The target is the chemotaxis protein CheX from Planctomycetota.

Target sequence: MTIDEQTLQQVVSDVCTGMLGLELEPSEHSGCDESDALSAVIRISGDWDSLIQVLTPRRTAVAIASNMFAMSEEELSEAEIRDAVGEIVNMVGGNLKGIVEGDSALSLPCVGECVGAAPFDSTFNGLMVSNRCQGDPLIVRVLDRTVYT

Starting minibinder sequence: GRRRVTAEEFAGIRAELIYAFARLKEDGRLDRDSVDAAFDAFFEEAARLDISDERMAQLRRTAAFLRPYRDDGFQISPRYLRRQRRLAQRVRRR

Predicted complex (target, then binder):
């Protein structure tokens, strides 16, 4: 089964609204070019080989962490803010892994400030959905690498 | 009583559902019957609380989300689970 935009959008919605209790609304073209954006990436390897990225401005990550952990913004540490974005990519990756047939493994998420780095740079043309989460941008991208490995 | 569940109390109730699943995973008991029994017990207790229909629907969506994770290939991160356990315990102490 090949992952398409509708499937990716449904997985992101199930994670955000169902599991995490976040508000999520699809958006057409969400830019995330702020200097303090966070990127969380996770890899699926094996019969399906893919990279999955969640990209947010910092204000989104703070709002998500505040909701996920029932903490005020003043109480949150940098680790908690990074963990919030990392958990979204982990749950999205885990759900996508469960939809695709075959044996595969999910990495630990990597969360950083390297926005625009390959393969999720300005040339990216793969699968992507854009949303507003807690009112601010949340972008999820998937690069399927199975065919060329 | 008939006191409506607060937002913080509801977060704790949802954390209890997540933690119940996490305990089954720690115990190696993620078979369908064990998961169904734990979720049924949770929802029987939740039905005794003054929780809105919208919030109950959210709990059902959370439970539905967790069921695919009963297989060994899917992970909720340990840090997230620890925070959910602490949240559930904090709410119960009140």
């Amino acid at each position: 089964m090949t992952i398409d935009e509708q499937t990716l959008q449904q997985v992101v919605s199930d994670v955000c609204t169902g599991m995490l209790g976040l508000e999520l609304e699809p958006s057409e073209h969400s830019g995330c070019d702020e200097s303090d954006a966070l990127s969380a990436v996770i890899r699926i390897s094996g019969d399906w080989d893919s990279l999955i990225q969640v990209l947010t401005p910092r204000r989104t990550a703070v709002a998500i962490a505040s909701n996920m952990f029932a903490m005020s913004e003043e109480e949150l540490s940098e680790a908690e803010i990074r963990d919030a974005v990392g958990e979204i990519v982990n749950m999205v990756g885990g759900n996508l892994k469960g939809i695709v047939e075959g044996d595969s493994a999910l990495s630990l998420p990597c969360v950083g400030e390297c926005v625009g780095a390959a393969p999720f740079d300005s040339t990216f043309n793969g699968l992507m959905v854009s949303n507003r989460c807690q009112g601010d941008p949340l972008i999820v991208r998937v690069l399927d690498r199975t065919v060329y490995t | 009583g008939r006191r409506r569940v607060t937002a913080e109390e509801f977060a704790g109730i949802r954390a209890e559902l997540i933690y119940a699943f996490a305990r089954l995973k720690e115990d190696g008991r993620l078979d369908r019957d064990s998961v169904d029994a734990a979720f049924d017990a949770f929802f029987e207790e939740a039905a005794r609380l003054d929780i809105s229909d919208e919030r109950m629907a959210q709990l059902r969506r959370t439970a539905a989300f967790l069921r695919p994770y009963r297989d060994d290939g899917f992970q909720i991160s340990p840090r997230y689970l620890r925070r959910q356990r602490r949240l559930a315990q904090r709410v119960r102490r009140r």

All structures and binding outcomes described here are computed predictions, not measurements.

The first mutant, Ile18Leu/Leu66Ile, swaps isomeric side chains in binder helices 1 and 3, both of which rest against target Met19. It ranks worse than the starting design, which remains the baseline. No reliable binding pose emerges, so it is only an inference that the fit around Met19 depends on where these side chains branch.

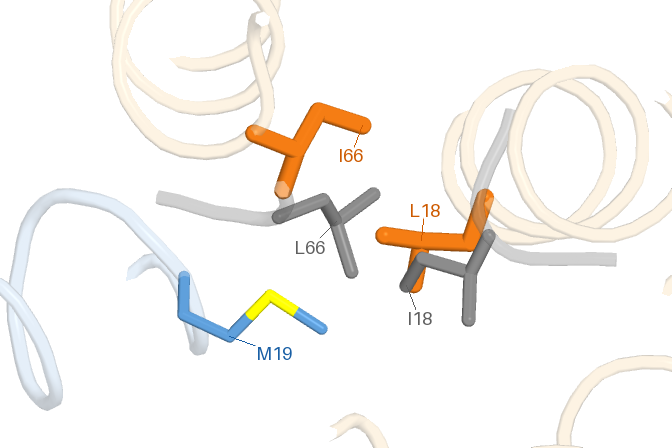
Ile18Leu/Leu66Ile beside target Met19, with old side chains in gray, new ones in orange and target residues in blue. Here and below, any dashes link polar atoms that lie close in one sampled model; the text counts only contacts that most of the models share.

Arg83Lys/Arg90Gln alters binder helix 4, where Arg83 lies against target Phe69 and forms a salt bridge with Glu80, while Arg90 grazes target Ala70. Computed binding goes down. Lys83 meets target Phe69 and Ala70 without the salt bridge, and Gln90 finds no lasting partner. The binder also shifts, losing contacts from Ser77 and Tyr80 to target Glu87, which new contacts elsewhere apparently fail to offset.

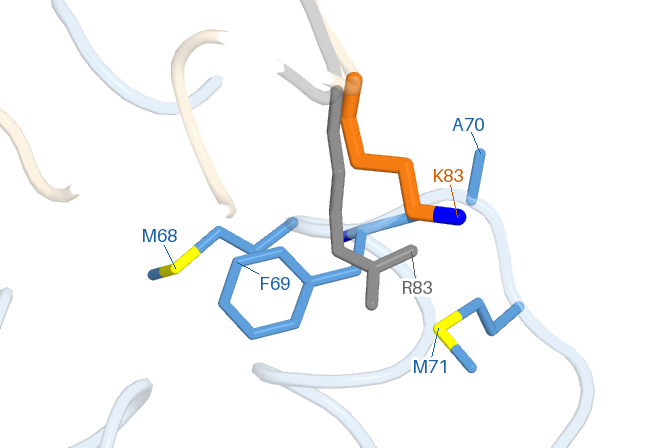
Arg83Lys near target Met68, Phe69, Ala70 and Met71, with the old binder laid onto the new pose.

In Gln75Arg/Leu87Phe, the binder's loop glutamine had a backbone hydrogen bond to target Asn90, and its helix 4 leucine touched target Ala70. The result is a predicted loss, and the complex cannot be modelled with confidence. Both replacements are larger, so crowding at either site is possible.

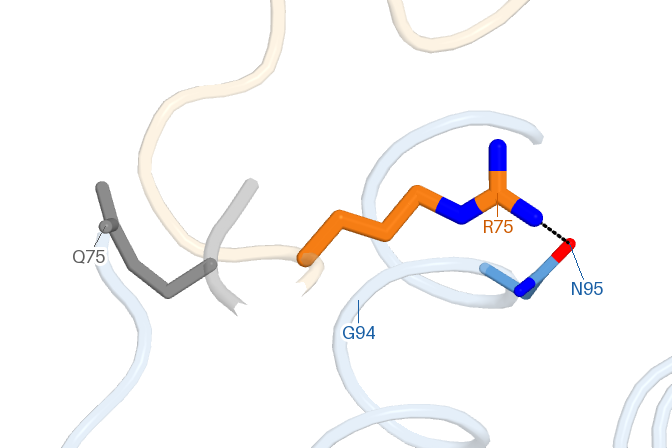
Gln75Arg near target Gly94 and Asn95.

Phe65Tyr/Asp72Arg changes binder helix 3. Phe65 sits against target Asp14, Val15 and Met19, whereas Asp72 has no steady contact. Predicted affinity increases greatly, and this mutant becomes the baseline. Tyr65 keeps the ring's contacts and adds a hydrogen bond to target Asn95, while Arg72 brushes target Asn95 and Gly98. Binder Arg14 now bonds to the backbone of target Met19 and Leu20, although Gln75 loses its bond. Adding a polar anchor without sacrificing packing plausibly helps, but the two mutations share the credit.

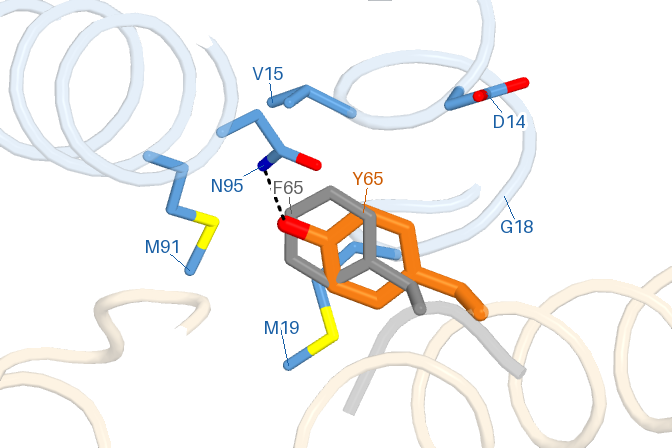
Phe65Tyr among target Asp14, Val15, Met19 and Asn95.

Arg14Thr/Tyr65Asn shortens both the helix 1 arginine that bonds to the target backbone and the tyrosine that spans target Met19 and Asn95. The mutant ranks far worse and has no dependable pose. Both new residues can form hydrogen bonds, but they probably lack the reach and packing surface of those they replace.

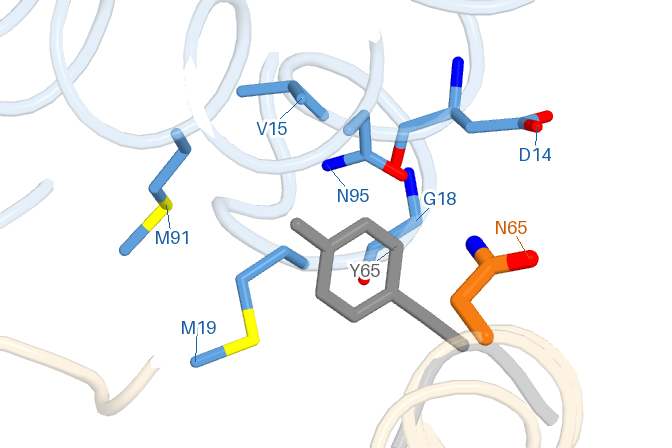
Tyr65Asn laid onto the earlier design's pose, near target Asp14, Val15, Met19 and Asn95.

Tyr19Glu/Arg79Gln replaces a helix 1 tyrosine with no regular target contact and a helix 4 arginine paired with target Asp83. Computed binding goes up, and both mutations enter the baseline. Binder Glu19 makes no steady contact either, and Gln79 only skims Asp83. These contacts do not explain the gain, though they suggest that this salt bridge is dispensable.

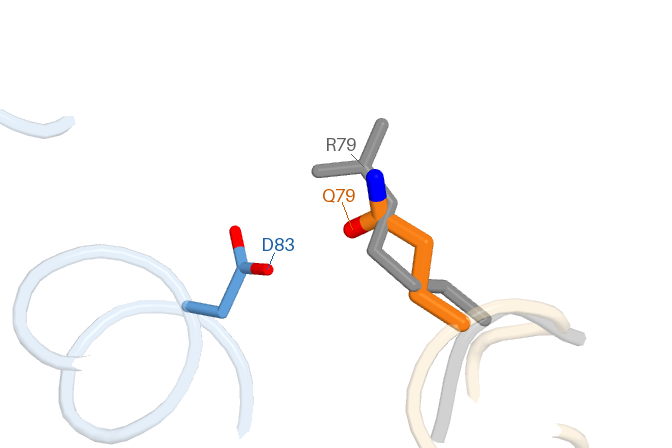
Arg79Gln beside target Asp83.

Tyr80Met/Arg90Met returns to helix 4. Binder Tyr80 nestles among target Met19, Leu20, Met68, Glu87 and Met91, while Arg90 just reaches target Ala70. A large predicted loss follows, leaving the binder's placement uncertain. A flexible methionine may fill this mostly nonpolar patch less well than a broad ring, although its effect is not separated from that of Arg90Met.

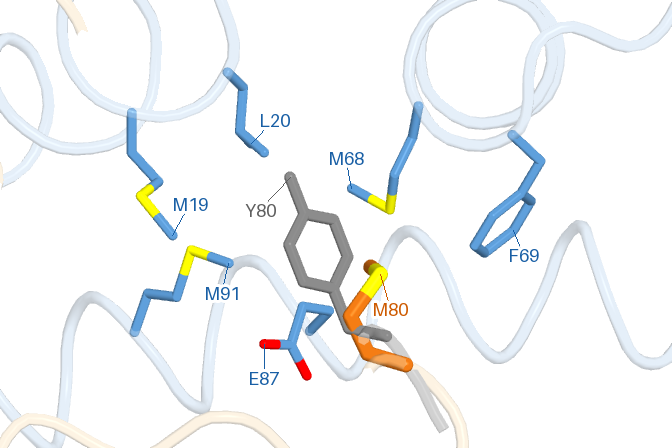
Tyr80Met among target Met19, Leu20, Met68, Phe69, Glu87 and Met91.

With Arg72Lys/Leu87Glu, the binder exchanges an arginine that currently has no stable partner and the leucine that covers target Ala70. Predicted affinity decreases sharply, and no convincing complex forms in the model. The likelier cause is the cost of placing a carboxylate against a nonpolar methyl group, but the lysine may contribute.

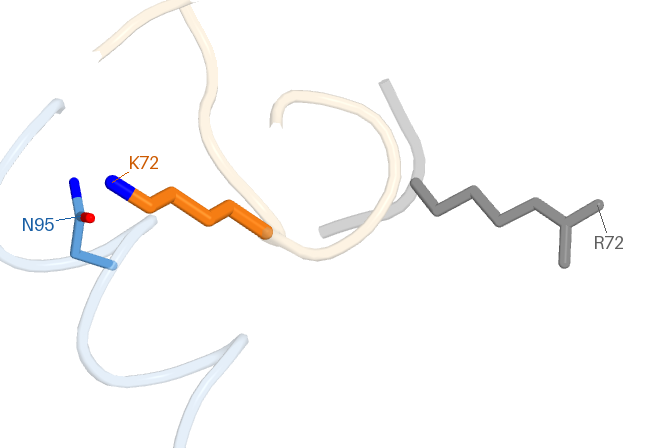
Arg72Lys laid onto the earlier design's pose, near target Asn95.

Tyr65Phe/Gln79Arg restores two starting residues, removing the hydroxyl that bonds to target Asn95 and the glutamine that lightly touches target Asp83. Computed binding goes down steeply. Phe65 still contacts target Val15, Met19 and Asn95, but without the hydrogen bond, and binder Arg14 loses its bond to the Met19 backbone. Arg79 regains its salt bridge. The outcome fits a valuable role for the hydroxyl, without isolating it.

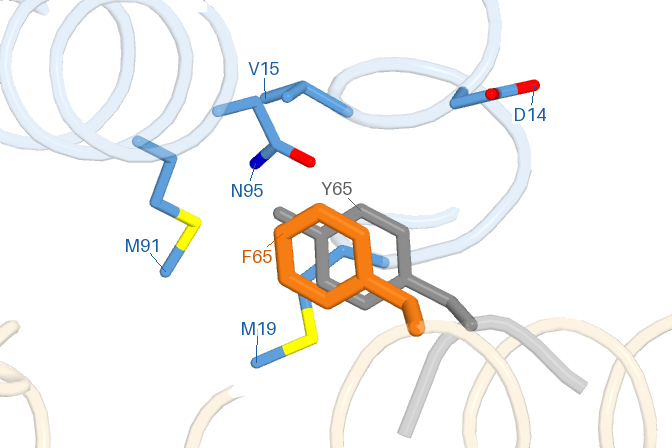
Tyr65Phe among target Asp14, Val15, Met19, Met91 and Asn95.

Arg14Phe/Leu87Ile replaces the binder's hydrogen bond donor to the backbone of target Met19 and Leu20, along with the leucine on target Ala70. This pair ranks far worse than the baseline. Phe14 makes only glancing contact with Met19, Ile87 lies against target Phe69 instead, and the binder's loop loses contacts with target Met91 and Glu87. A phenyl ring cannot replace arginine's bonds to backbone carbonyls, which may account for part of the loss.

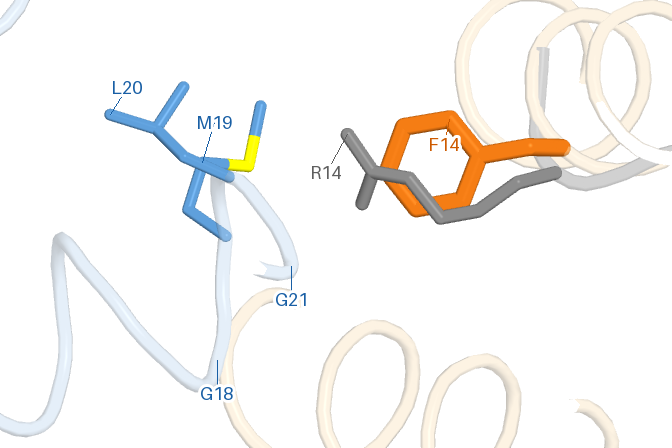
Arg14Phe beside target Gly18, Met19, Leu20 and Gly21.

The single mutation Tyr65Asp puts a short acid in place of the binder ring that contacts target Asp14, Val15, Met19 and Asn95. The predicted loss is large, with no trustworthy pose. Here position 65 alone is responsible. Aspartate presumably gives up the nonpolar packing, and it may also be repelled by target Asp14.

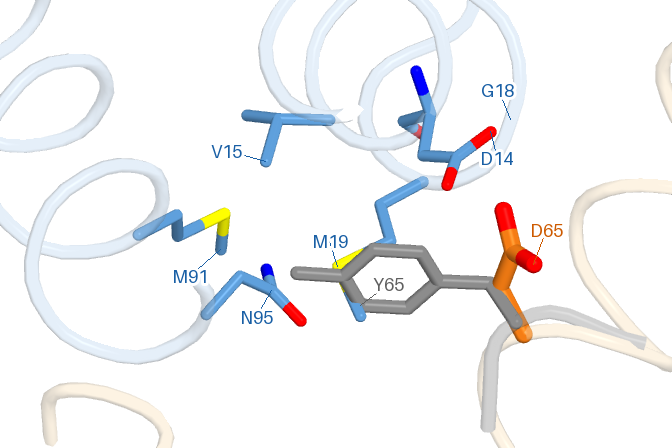
Tyr65Asp among target Asp14, Val15, Met19 and Asn95.

Gln75Ala trims a binder loop residue whose backbone, in the present baseline, again bonds to target Asn90. It brings a predicted gain and is carried forward. Ala75 sits lightly against target Asn90, Met91, Gly94 and Leu106, and binder Arg72 acquires a hydrogen bond to target Asn95. A small side chain may let the loop settle more comfortably, consistent with the earlier loss when the mutations included arginine here.

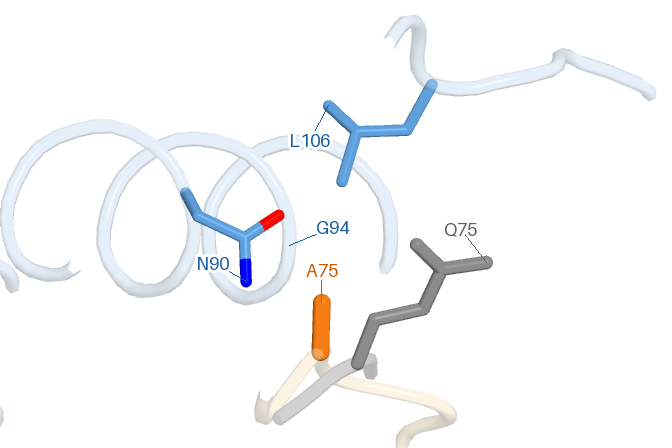
Gln75Ala near target Asn90, Gly94 and Leu106.

Gln58Arg/Tyr69Phe lies in binder helix 3, where Gln58 touches target Gly21 and bonds to its backbone, and Tyr69 has no persistent contact. Predicted affinity decreases greatly. Arg58 merely grazes target Gly18, Gly21 and Glu23, and Phe69 brushes target Asn95. The missing backbone bond is a plausible cause, though removal of the Tyr69 hydroxyl could also matter.

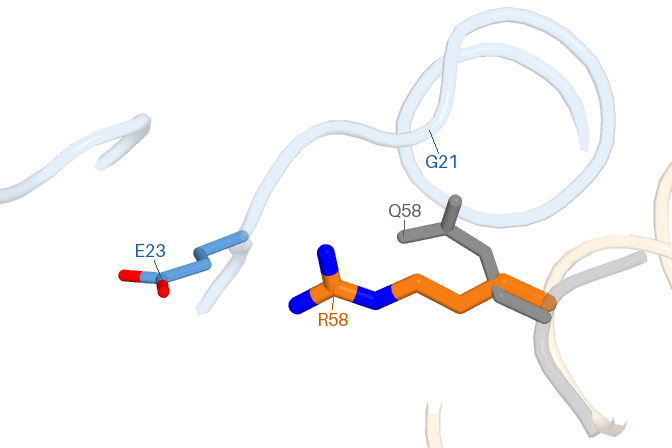
Gln58Arg near target Gly21 and Glu23.

Glu54Ala/Arg83Tyr removes a helix 3 acid with no steady partner and the binder arginine that lies on target Phe69 while pairing with Glu80 and Asp83. The mutant ranks worse. Ala54 stays out of contact, and Tyr83 still meets Phe69 and Glu80 but cannot form salt bridges. The bond from binder Arg72 to target Asn95 also disappears. Together with the lysine mutant, this suggests that position 83 benefits from both the charge and the shape of arginine.

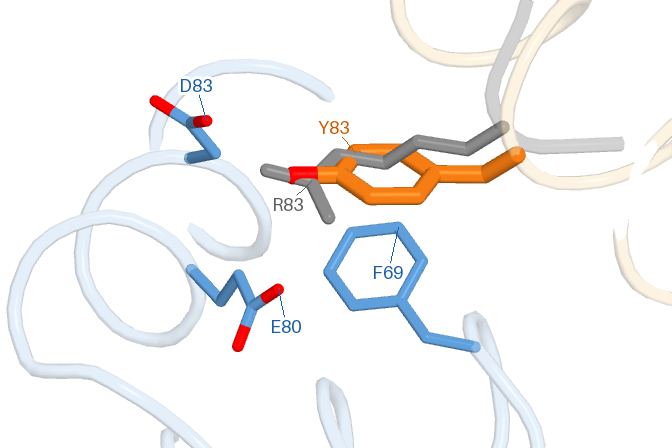
Arg83Tyr beside target Phe69, Glu80 and Asp83.

Thr62Ser deletes a methyl group from the binder helix 3 residue that bonds to the backbone of target Gly18. Computed binding goes down. Ser62 bonds to the backbone of both Gly18 and Met19, yet binder Ile76 loses contact with Met19. Threonine's branched shape may support local packing in a way that extra hydrogen bonding cannot replace.

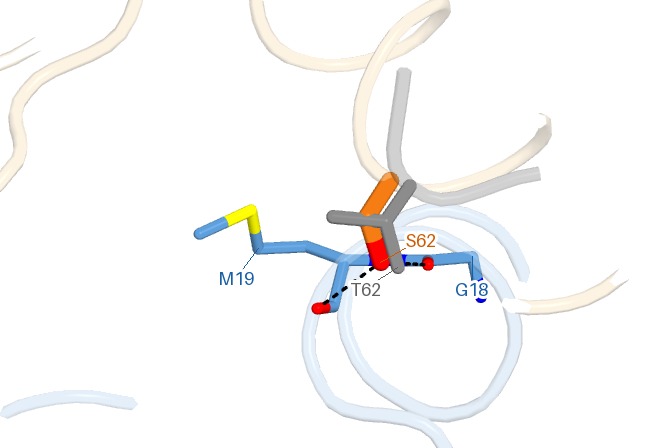
Thr62Ser beside target Gly18 and Met19.

The best design overall carries Tyr19Glu/Phe65Tyr/Asp72Arg/Gln75Ala/Arg79Gln. It ranks far better than the start, and its interface is predicted with confidence.

Final sequence: GRRRVTAEEFAGIRAELIEAFARLKEDGRLDRDSVDAAFDAFFEEAARLDISDERMAQLRRTAAYLRPYRDRGFAISPQYLRRQRRLAQRVRRR

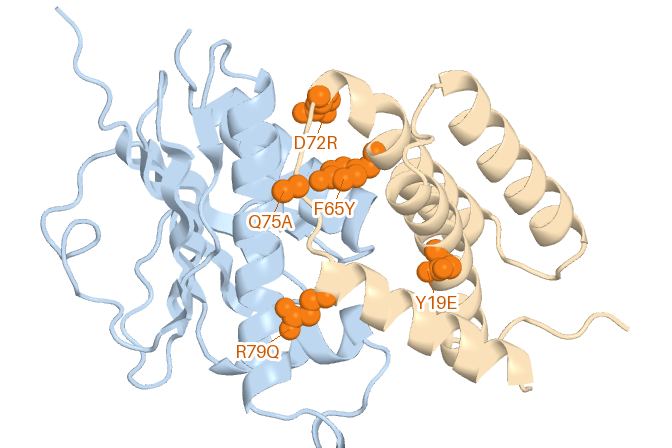
The final complex, with the target in pale blue, the binder in pale orange and side chains that differ from the start as orange spheres.

The predictions favor a binder that surrounds target Met19 with nonpolar surface, supplied by Ile18, Tyr65, Leu66, Ile76 and Tyr80. Tyrosine is preferred at binder position 65, where it combines packing with a bond to target Asn95, and apparently at 80, where it also covers target Leu20, Met68 and Met91. Beside this core, binder Arg14, Gln58 and Thr62 provide hydrogen bonds to the target backbone from Gly18 to Gly21.

Farther out, the favored binder has a small residue at 75, arginine at 72 near target Asn95, arginine at 83 against target Phe69, Glu80 and Asp83, and leucine at 87 over target Ala70. Neutral glutamine suffices at 79. The predictions disfavor shrinking the interface tyrosines, removing the donors to the target backbone, placing an acid at 87 and altering side-chain branching around target Met19. Most of these preferences rest on paired mutations, and only those at binder positions 62, 65 and 75 have the support of a single change.